# Mutating a Nanobody Against a Peptidase S24/S26 Domain

The target is the Peptidase S24/S26A/S26B/S26C domain-containing protein from Micromonosporaceae.

Target sequence: MTIPADQDPDDELALPEALVGHGTLFALTVRGDSMIGAAIRDGDIVVVRRQQTADSGDIVAALVDGETTVAGYRVRDGRAELVPRNPAYDAIPGEGAEILGKVVSVVRRI

Starting nanobody, numbered sequentially along the chain: QVQLVESGGGLVRPGGSLRLSCAASGSTSGIAVMGWYRQAPGKQRELVARISYRGRTEYADSVKGRFTISRDNAKNAVYLQMNSLKPEDTAVYYCNAEVYGLYDEDYWGQGTQVTVSS

Modelled complex:
């Protein structure tokens, strides 16, 4: 299964369907350390299933102020939030974010 | 798992002060937000104050100017300085920690009683 990289449309990943599942998929390279608490590190590749909604507890790719961000998705007191998996970062209100999809796999070169 | 232990509650006269402390132990590296909530008899639990790892604070309107939250990240501890106490502040005060790890989780202490009475 060939998965296009969203940040570089000429890059593709060949990954087994058993690892990444079904649907329309794309890949992102993670930058920074906001997700280290979920074992997603700078330079990791996340495989994202395109969808416009998420459930509380999902890890999502979302567009925030024109930039793609990988974060936890939480609904609390009827309000959606994007929650980094790093305590050094504050949660972001979900109302201003566009969900691009749900993270379904993490791939890391060692 | 995070365990939270509150201390500092008690009986105080109106206009008095108390300082609440809460220490976190266990798997504390993911604690992002710590705070204090309170519940009076017959009422819902309400936020009193929250403080993020970076020090950003939020207070209930009813306590602004009288209560101050602070934290010591090295000790995984949060404090609530309560001044100018009123009978309306009587409640059980609960420590809360929000953990940003693999999952987003909340932990709660057992609570400490604060009673403001003549």
């Amino acid at each position: 299964m060939t998965i296009p990289a969203d940040q570089d449309p000429d890059d593709e990943l060949a990954l087994p369907e058993a690892l990444v599942g079904h649907g329309t998929l794309f890949a992102l390279t993670v930058r920074g350390d906001s997700m280290i608490g979920a074992a997603i590190r700078d330079g990791d590749i996340v495989v994202v299933r395109r969808q416009q909604t998420a459930d509380s507890g999902d890890i999502v790719a979302a567009l925030v102020d024109g930039e793609t961000t990988v974060a936890g998705y939480r609904v609390r007191d009827g309000r959606a939030e994007l929650v980094p998996r790093n305590p050094a970062y504050d949660a972001i209100p979900g109302e201003g974010a566009e969900i691009l999809g749900k993270v379904v796999s993490v791939v890391r070169r060692i | 798992q995070v365990q939270l232990v509150e201390s500092g509650g008690g009986l105080v006269r109106p206009g008095g002060s108390l300082r609440l402390s809460c220490a976190a132990s266990g798997s504390t590296s993911g604690i992002a937000v710590m705070g204090w909530y309170r519940q009076a008899p017959g009422k819902q639990r309400e936020l009193v104050a929250r403080i993020s790892y970076r020090g950003r604070t939020e207070y209930a309107d009813s306590v602004k100017g009288r209560f101050t939250i602070s934290r010591d990240n090295a000790k995984n501890a949060v404090y609530l300085q309560m001044n100018s106490l009123k009978p309306e502040d009587t409640a059980v005060y609960y420590c809360n920690a929000e953990v940003y790890g693999l999952y987003d989780e909340d932990y709660w202490g057992q609570g400490t009683q604060v009673t403001v009475s003549s």

Every structure and every effect on binding described here is computed by a predictive model; none has been measured in a laboratory.

## Candidate 1: Y100M

The first candidate replaces Tyr100 of the binder, in CDR3, with methionine. The predicted effect is negative, so the starting design remains the template. Neither version is placed reliably on the target, so no contact can explain the result. The chemical change is still clear: an aromatic ring with a hydroxyl gives way to a flexible, nonpolar chain.

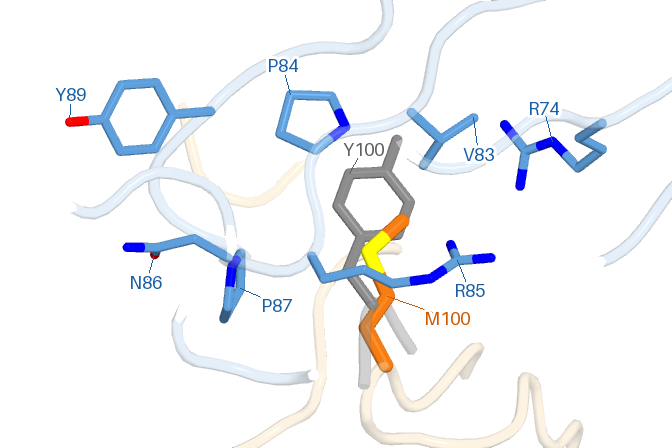
Close-up of Y100M, with the old side chain in gray, the new one in orange and target residues including Val83, Pro84 and Arg85 in blue. In every panel, a dashed line is a polar contact in that particular model; some don't hold up in repeat predictions, and the text doesn't count them.

## Candidate 2: A32G

In CDR1, the binder's Ala32 becomes glycine, which removes its only side-chain carbon. This mutation is predicted to weaken binding, and the template stays unchanged. The model again gives no dependable placement before or after, so the contacts offer no reason for the loss.

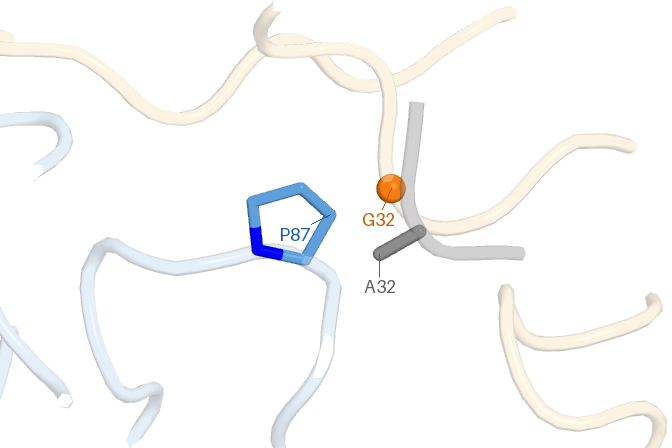
Close-up of A32G, with target residue Pro87.

## Candidate 3: G101Q

Here Gly101, in the binder's CDR3, is exchanged for glutamine, adding a long polar side chain where there was none. Computed binding is essentially unchanged, and the mutation is not carried forward. With both poses uncertain, it is unclear whether the new amide group meets the target at all.

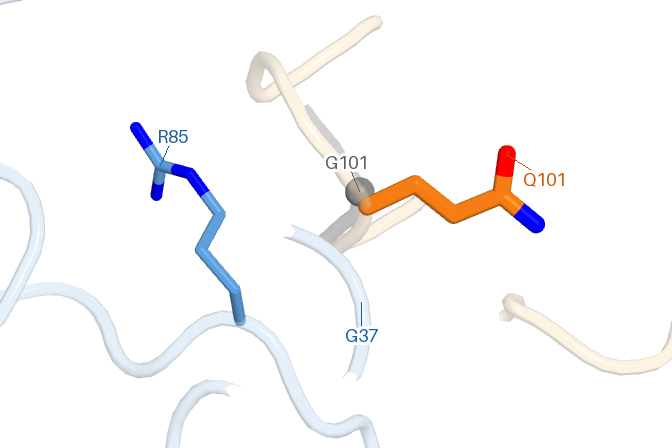
Close-up of G101Q, with target residues Gly37 and Arg85.

## Candidate 4: Y100E

This candidate returns to Tyr100 in CDR3 and puts in glutamate, trading an aromatic ring for a negative charge. It is inferior to the template by the score and is set aside. No trustworthy contacts exist for either side chain. Methionine and glutamate, one nonpolar and one charged, are thus both predicted to be worse than tyrosine here.

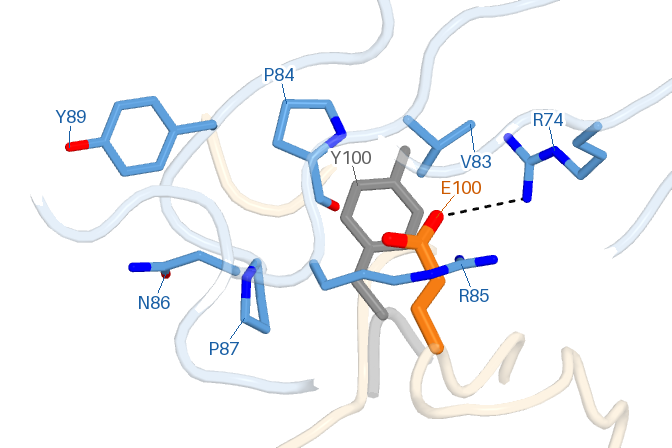
Close-up of Y100E, with target residues including Arg74, Val83, Pro84 and Arg85.

## Candidate 5: E98D

Glu98, also in the binder's CDR3, is shortened to aspartate, which keeps the negative charge but pulls it back by one carbon. The predicted effect is neutral, and the template keeps Glu98. The interface remains unresolved in both versions, so the contacts cannot show whether the shorter acid does the same job.

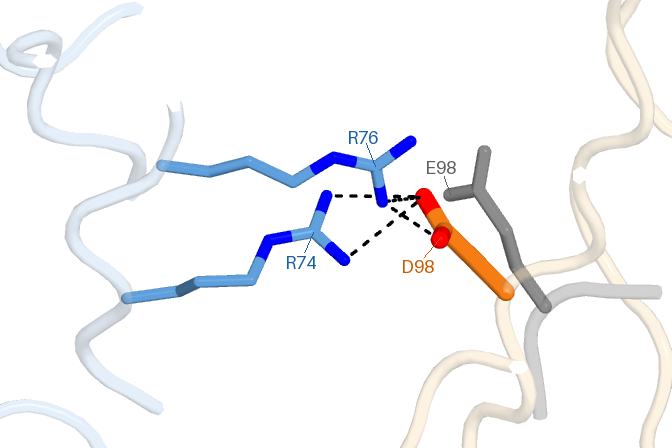
Close-up of E98D, with target residues Arg74 and Arg76.

## Candidate 6: Y100W

Tyr100 is now replaced by tryptophan, which has a larger aromatic surface. The mutation is predicted to strengthen binding, and this candidate becomes the new template. Tyr100 had no reliable placement, whereas Trp100 lies against the target's Val83, Pro84, Arg85, Asp90 and Ala91. A broad aromatic side chain probably suits this mixed surface better than tyrosine, methionine or glutamate does.

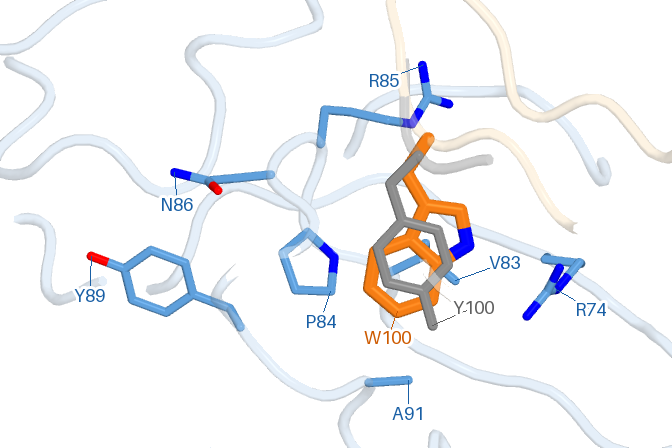
Close-up of Y100W, with target residues including Val83, Pro84, Arg85 and Ala91.

## Candidate 7: D104V

Asp104, in the binder's CDR3, becomes valine, so a charged residue gives way to a compact nonpolar one. Computed binding goes up by a large margin, and the template now carries both Trp100 and Val104. The mutation gives up a salt bridge between Asp104 and the target's Arg74; Val104 instead rests against Arg85.

Other contacts shift as well. The binder's Arg54 now lies along the target's Tyr89 and Asp90, and Trp100 reaches Asn86, while Glu98 no longer touches Arg76. The gain may therefore come from the wider rearrangement more than from valine's own contact, a reminder that losing a salt bridge need not weaken predicted binding.

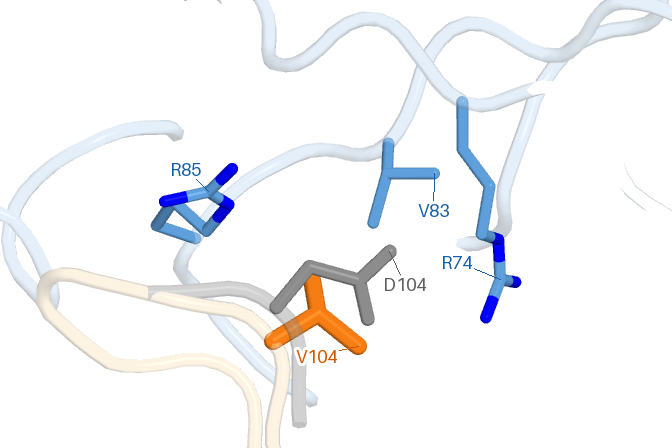
Close-up of D104V, with target residues Arg74, Val83 and Arg85.

## Candidate 8: W100Y

This candidate puts tyrosine back at position 100, now alongside Val104. By the score it is inferior, so the template retains Trp100. Tyr100 still meets the target's Val83, Pro84, Arg85 and Asn86 and adds Pro87, but it loses Asp90 and Ala91. Elsewhere, the binder's Arg56 gains contact with Asp90 while Arg54 loses Tyr89. Tyrosine's smaller aromatic surface is a likely reason for the drop.

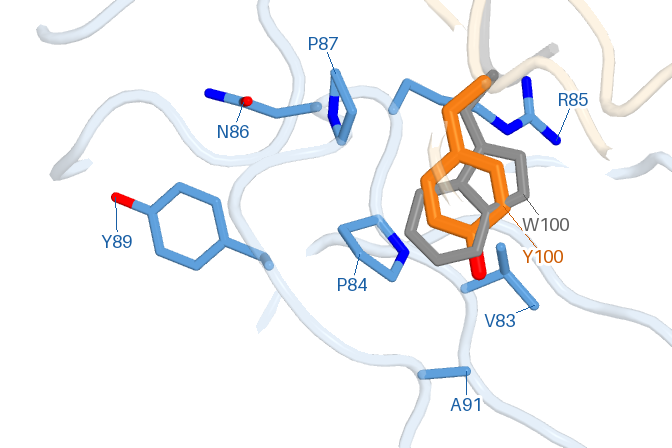
Close-up of W100Y, with target residues including Pro84, Arg85, Pro87 and Ala91.

## Candidate 9: E58Q

Glu58, in the binder's CDR2, becomes glutamine, which is similar in size but uncharged. The model sees no real difference, and the template is kept. Neither side chain holds a steady contact with the target, which is consistent with the charge counting for little in this context.

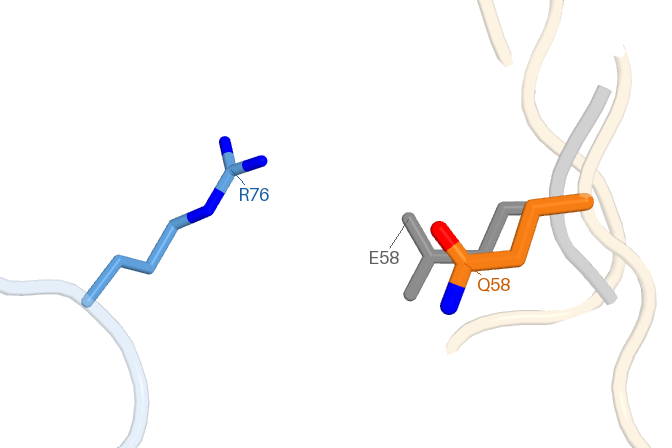
Close-up of E58Q, with target residue Arg76.

## Candidate 10: R50Y

The binder's Arg50, in CDR2, sits near two target residues of the same positive charge, Arg74 and Arg76. Replacing it with tyrosine leaves computed binding about level, and the mutation is not adopted. Tyr50 removes the like-charge pairing but finds no steady partner of its own, and Trp100 loses its contact with Asn86. Relief from repulsion may simply be too small to matter without a new contact.

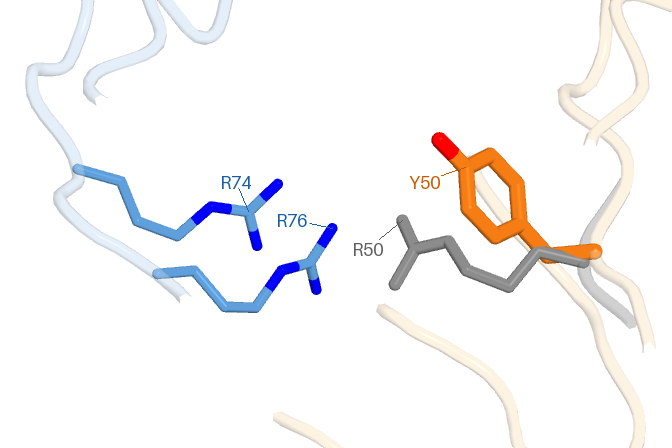
Close-up of R50Y, with target residues Arg74 and Arg76.

## Candidate 11: S52G

Ser52, in the binder's CDR2, is cut back to glycine. This is predicted to weaken binding, so Ser52 stays in the template. Serine hydrogen-bonds to the target's Asp90, and glycine, with no side chain, makes no steady contact in its place.

The disturbance spreads: Arg54 loses Tyr89 and Asp90, and Trp100 loses Asn86, although Arg50 now lies against Arg76. The lost hydrogen bond probably contributes to the decline, but it cannot be separated from these other changes.

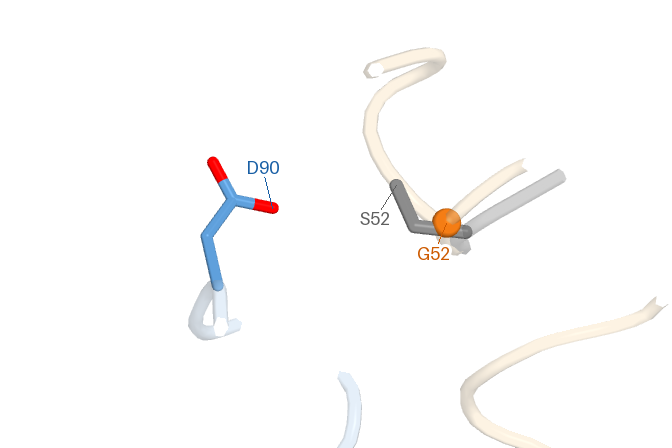
Close-up of S52G, with target residue Asp90.

## Candidate 12: R50D

At position 50 in CDR2, arginine now becomes aspartate, reversing the charge that faces the target's Arg74 and Arg76. The predicted effect is again flat, and the template does not change. Opposite charges might be expected to pair, yet Asp50 makes no steady contact. Its side chain is much shorter than arginine's, which may leave it out of reach.

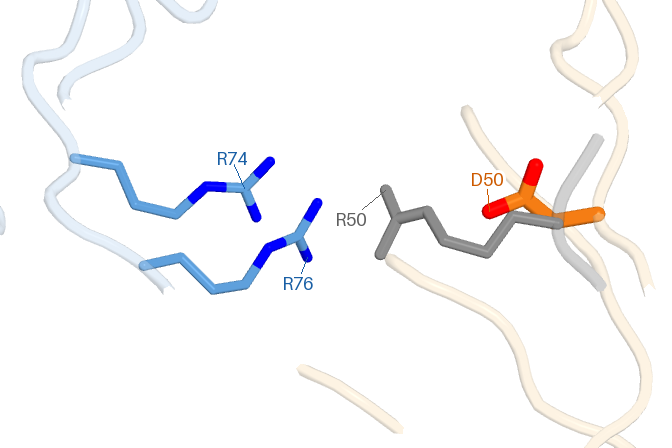
Close-up of R50D, with target residues Arg74 and Arg76.

## Candidate 13: A32V

In CDR1, Ala32 is enlarged to valine. Computed binding goes down sharply, and the template keeps alanine. Ala32 rests against the target's Pro87; with Val32, the model no longer finds a dependable placement for the binder. The added bulk is a plausible cause, since both residues are nonpolar and differ mainly in size.

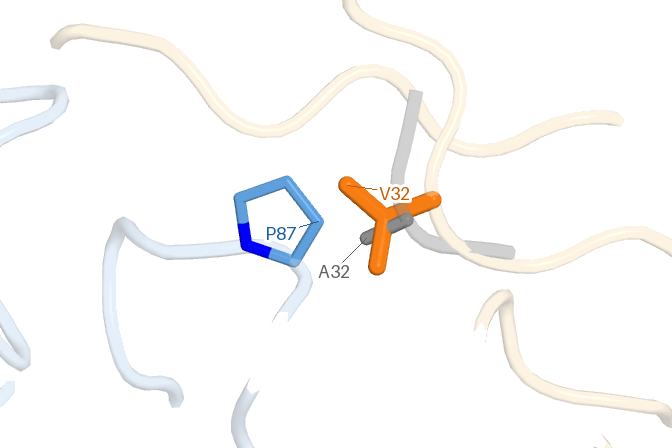
Close-up of A32V, with target residue Pro87.

## Candidate 14: R56S

Arg56, in the binder's CDR2, is replaced by serine, which is short and uncharged. The score hardly separates the two versions, so the mutation is left out. Arg56 only grazes the target's Asp90 and Ala91, and Ser56 keeps a similarly light touch on Asp90. So weak a contact probably leaves little to lose.

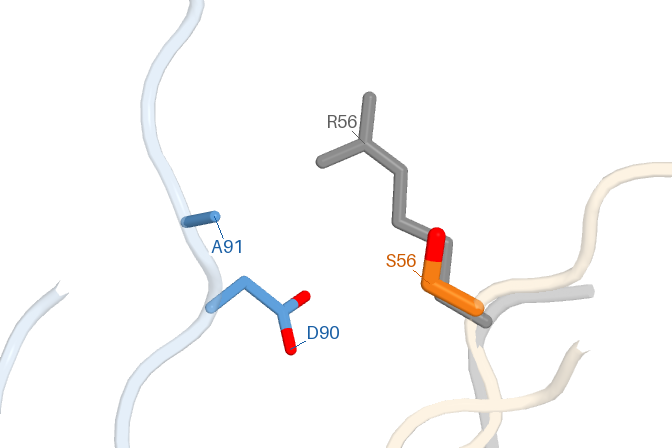
Close-up of R56S, with target residues Asp90 and Ala91.

## Candidate 15: V104F

Val104, in CDR3, is swapped for the larger, aromatic phenylalanine. The predicted effect is strongly negative, and valine remains in the template. Judged by its own contacts, Phe104 looks well placed: it meets the target's Gly57, Gly72, Arg74, Val83 and Arg85, where valine meets only Arg85.

The cost appears in CDR2. Arg54 loses its hydrogen bond to the backbone of Ala88 and its contacts with Tyr89 and Asp90. Phenylalanine's size may force this trade.

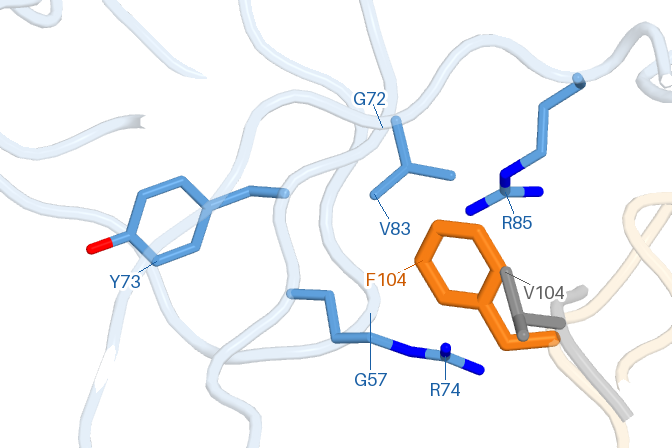
Close-up of V104F, with target residues including Gly57, Arg74, Val83 and Arg85.

## Candidate 16: G101A

Gly101, in CDR3, gains a single methyl group as alanine. Binding is predicted to stay about the same, and glycine is kept. The binder's backbone at this position hydrogen-bonds to the target's Arg85 in both versions. Around it, Arg50 gains contact with Arg76 and Val104 loses Arg85, with no clear net effect.

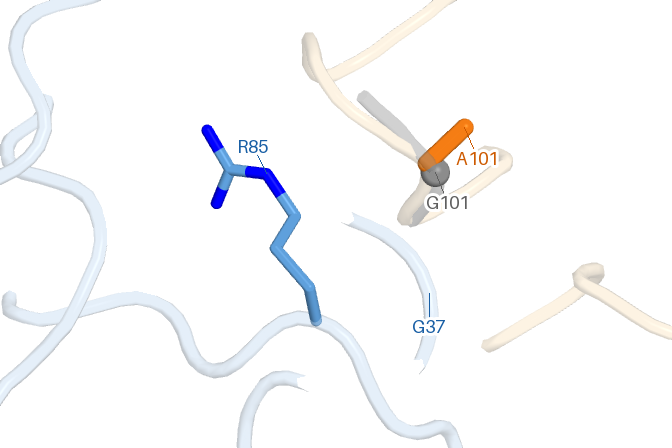
Close-up of G101A, with target residues Gly37 and Arg85.

## Candidate 17: G101R

The same CDR3 glycine now becomes arginine, which is long and positively charged. This too is level with the template, which carries on unaltered. The backbone hydrogen bond to the target's Arg85 survives once more, while Val104 loses its contact with that residue. Since the bond does not depend on the side chain, its persistence may help explain the tolerance.

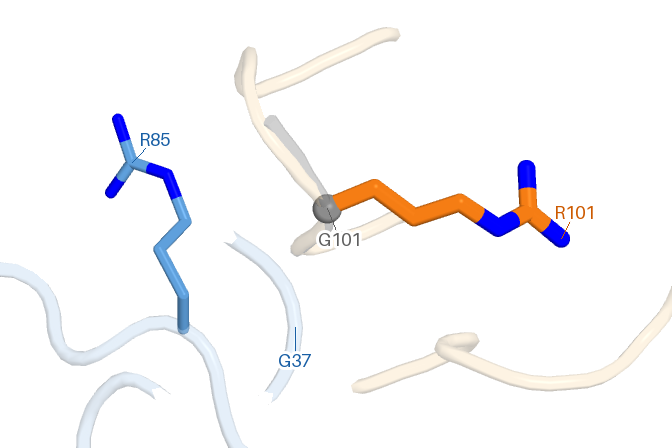
Close-up of G101R, with target residues Gly37 and Arg85.

## Candidate 18: A32G

Glycine is tried again at position 32 in CDR1, this time beside Trp100 and Val104. The mutation is superior by the score and enters the template. Ala32 rests against the target's Pro87, which Gly32 only brushes. Trp100 now meets Pro87 but gives up Ala91, Arg50 gains Arg76, and Val104 loses Arg85.

Less bulk near Pro87 may help in this context, in line with the poor result for valine. The same mutation was negative in the starting design, so its value appears to depend on its surroundings.

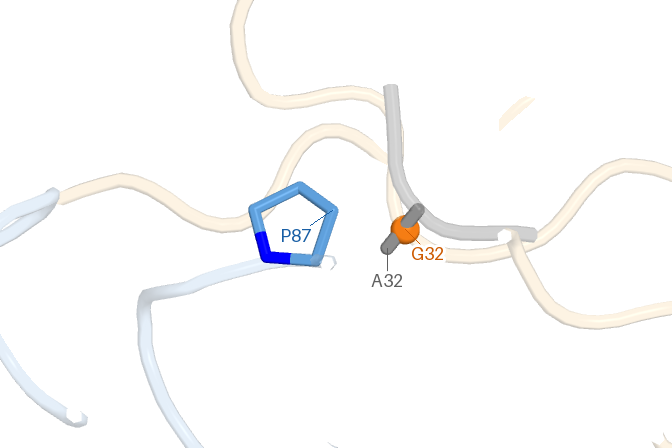
Close-up of A32G, with target residue Pro87.

## The Resulting Design

The best design is the last template, which combines A32G, Y100W and D104V. Its predicted binding is far better than that of the starting nanobody, and its modelled interface is confident.

Final sequence: QVQLVESGGGLVRPGGSLRLSCAASGSTSGIGVMGWYRQAPGKQRELVARISYRGRTEYADSVKGRFTISRDNAKNAVYLQMNSLKPEDTAVYYCNAEVWGLYVEDYWGQGTQVTVSS

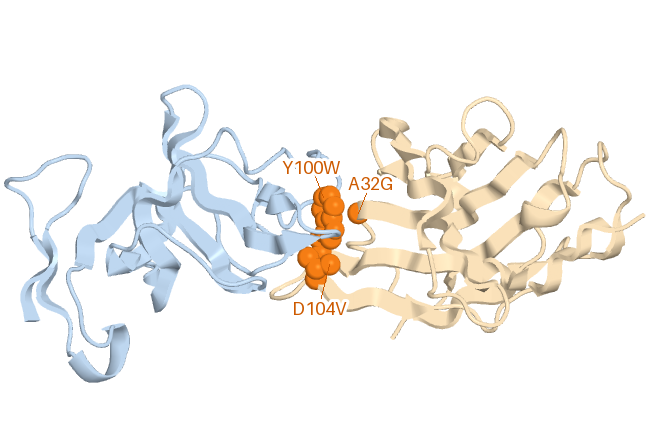
The whole final complex, with the target in pale blue, the binder in pale orange and the side chains that differ from the start as orange spheres.

## What This Target Wants from a Binder

The predictions favor a broad aromatic residue at position 100. Tryptophan outranks tyrosine in two contexts, and in the final model it covers the target's Val83, Pro84, Arg85, Asn86 and Pro87. Methionine and glutamate also fall short there, though only in the starting design. At position 104, compact, nonpolar valine is favored over both charged aspartate and bulky phenylalanine.

CDR2 supplies the polar side of the interface. Ser52 hydrogen-bonds to the target's Asp90, and glycine is a poor substitute. Arg54 bonds to the backbone of Ala88 and pairs with Asp90; it was never mutated, so its importance is inferred from its contacts alone. Position 32 should stay small: valine is strongly disfavored, while glycine beats alanine only once Trp100 and Val104 are present.

Other positions look tolerant. Substitutions tested at 50, 56, 58, 98 and 101 leave the predictions about level, even though several of these residues contact the target in the final model. What to avoid, then, is extra bulk at 32 or 104, loss of the serine at 52, and judging a mutation by its own contacts while ignoring what it disturbs elsewhere.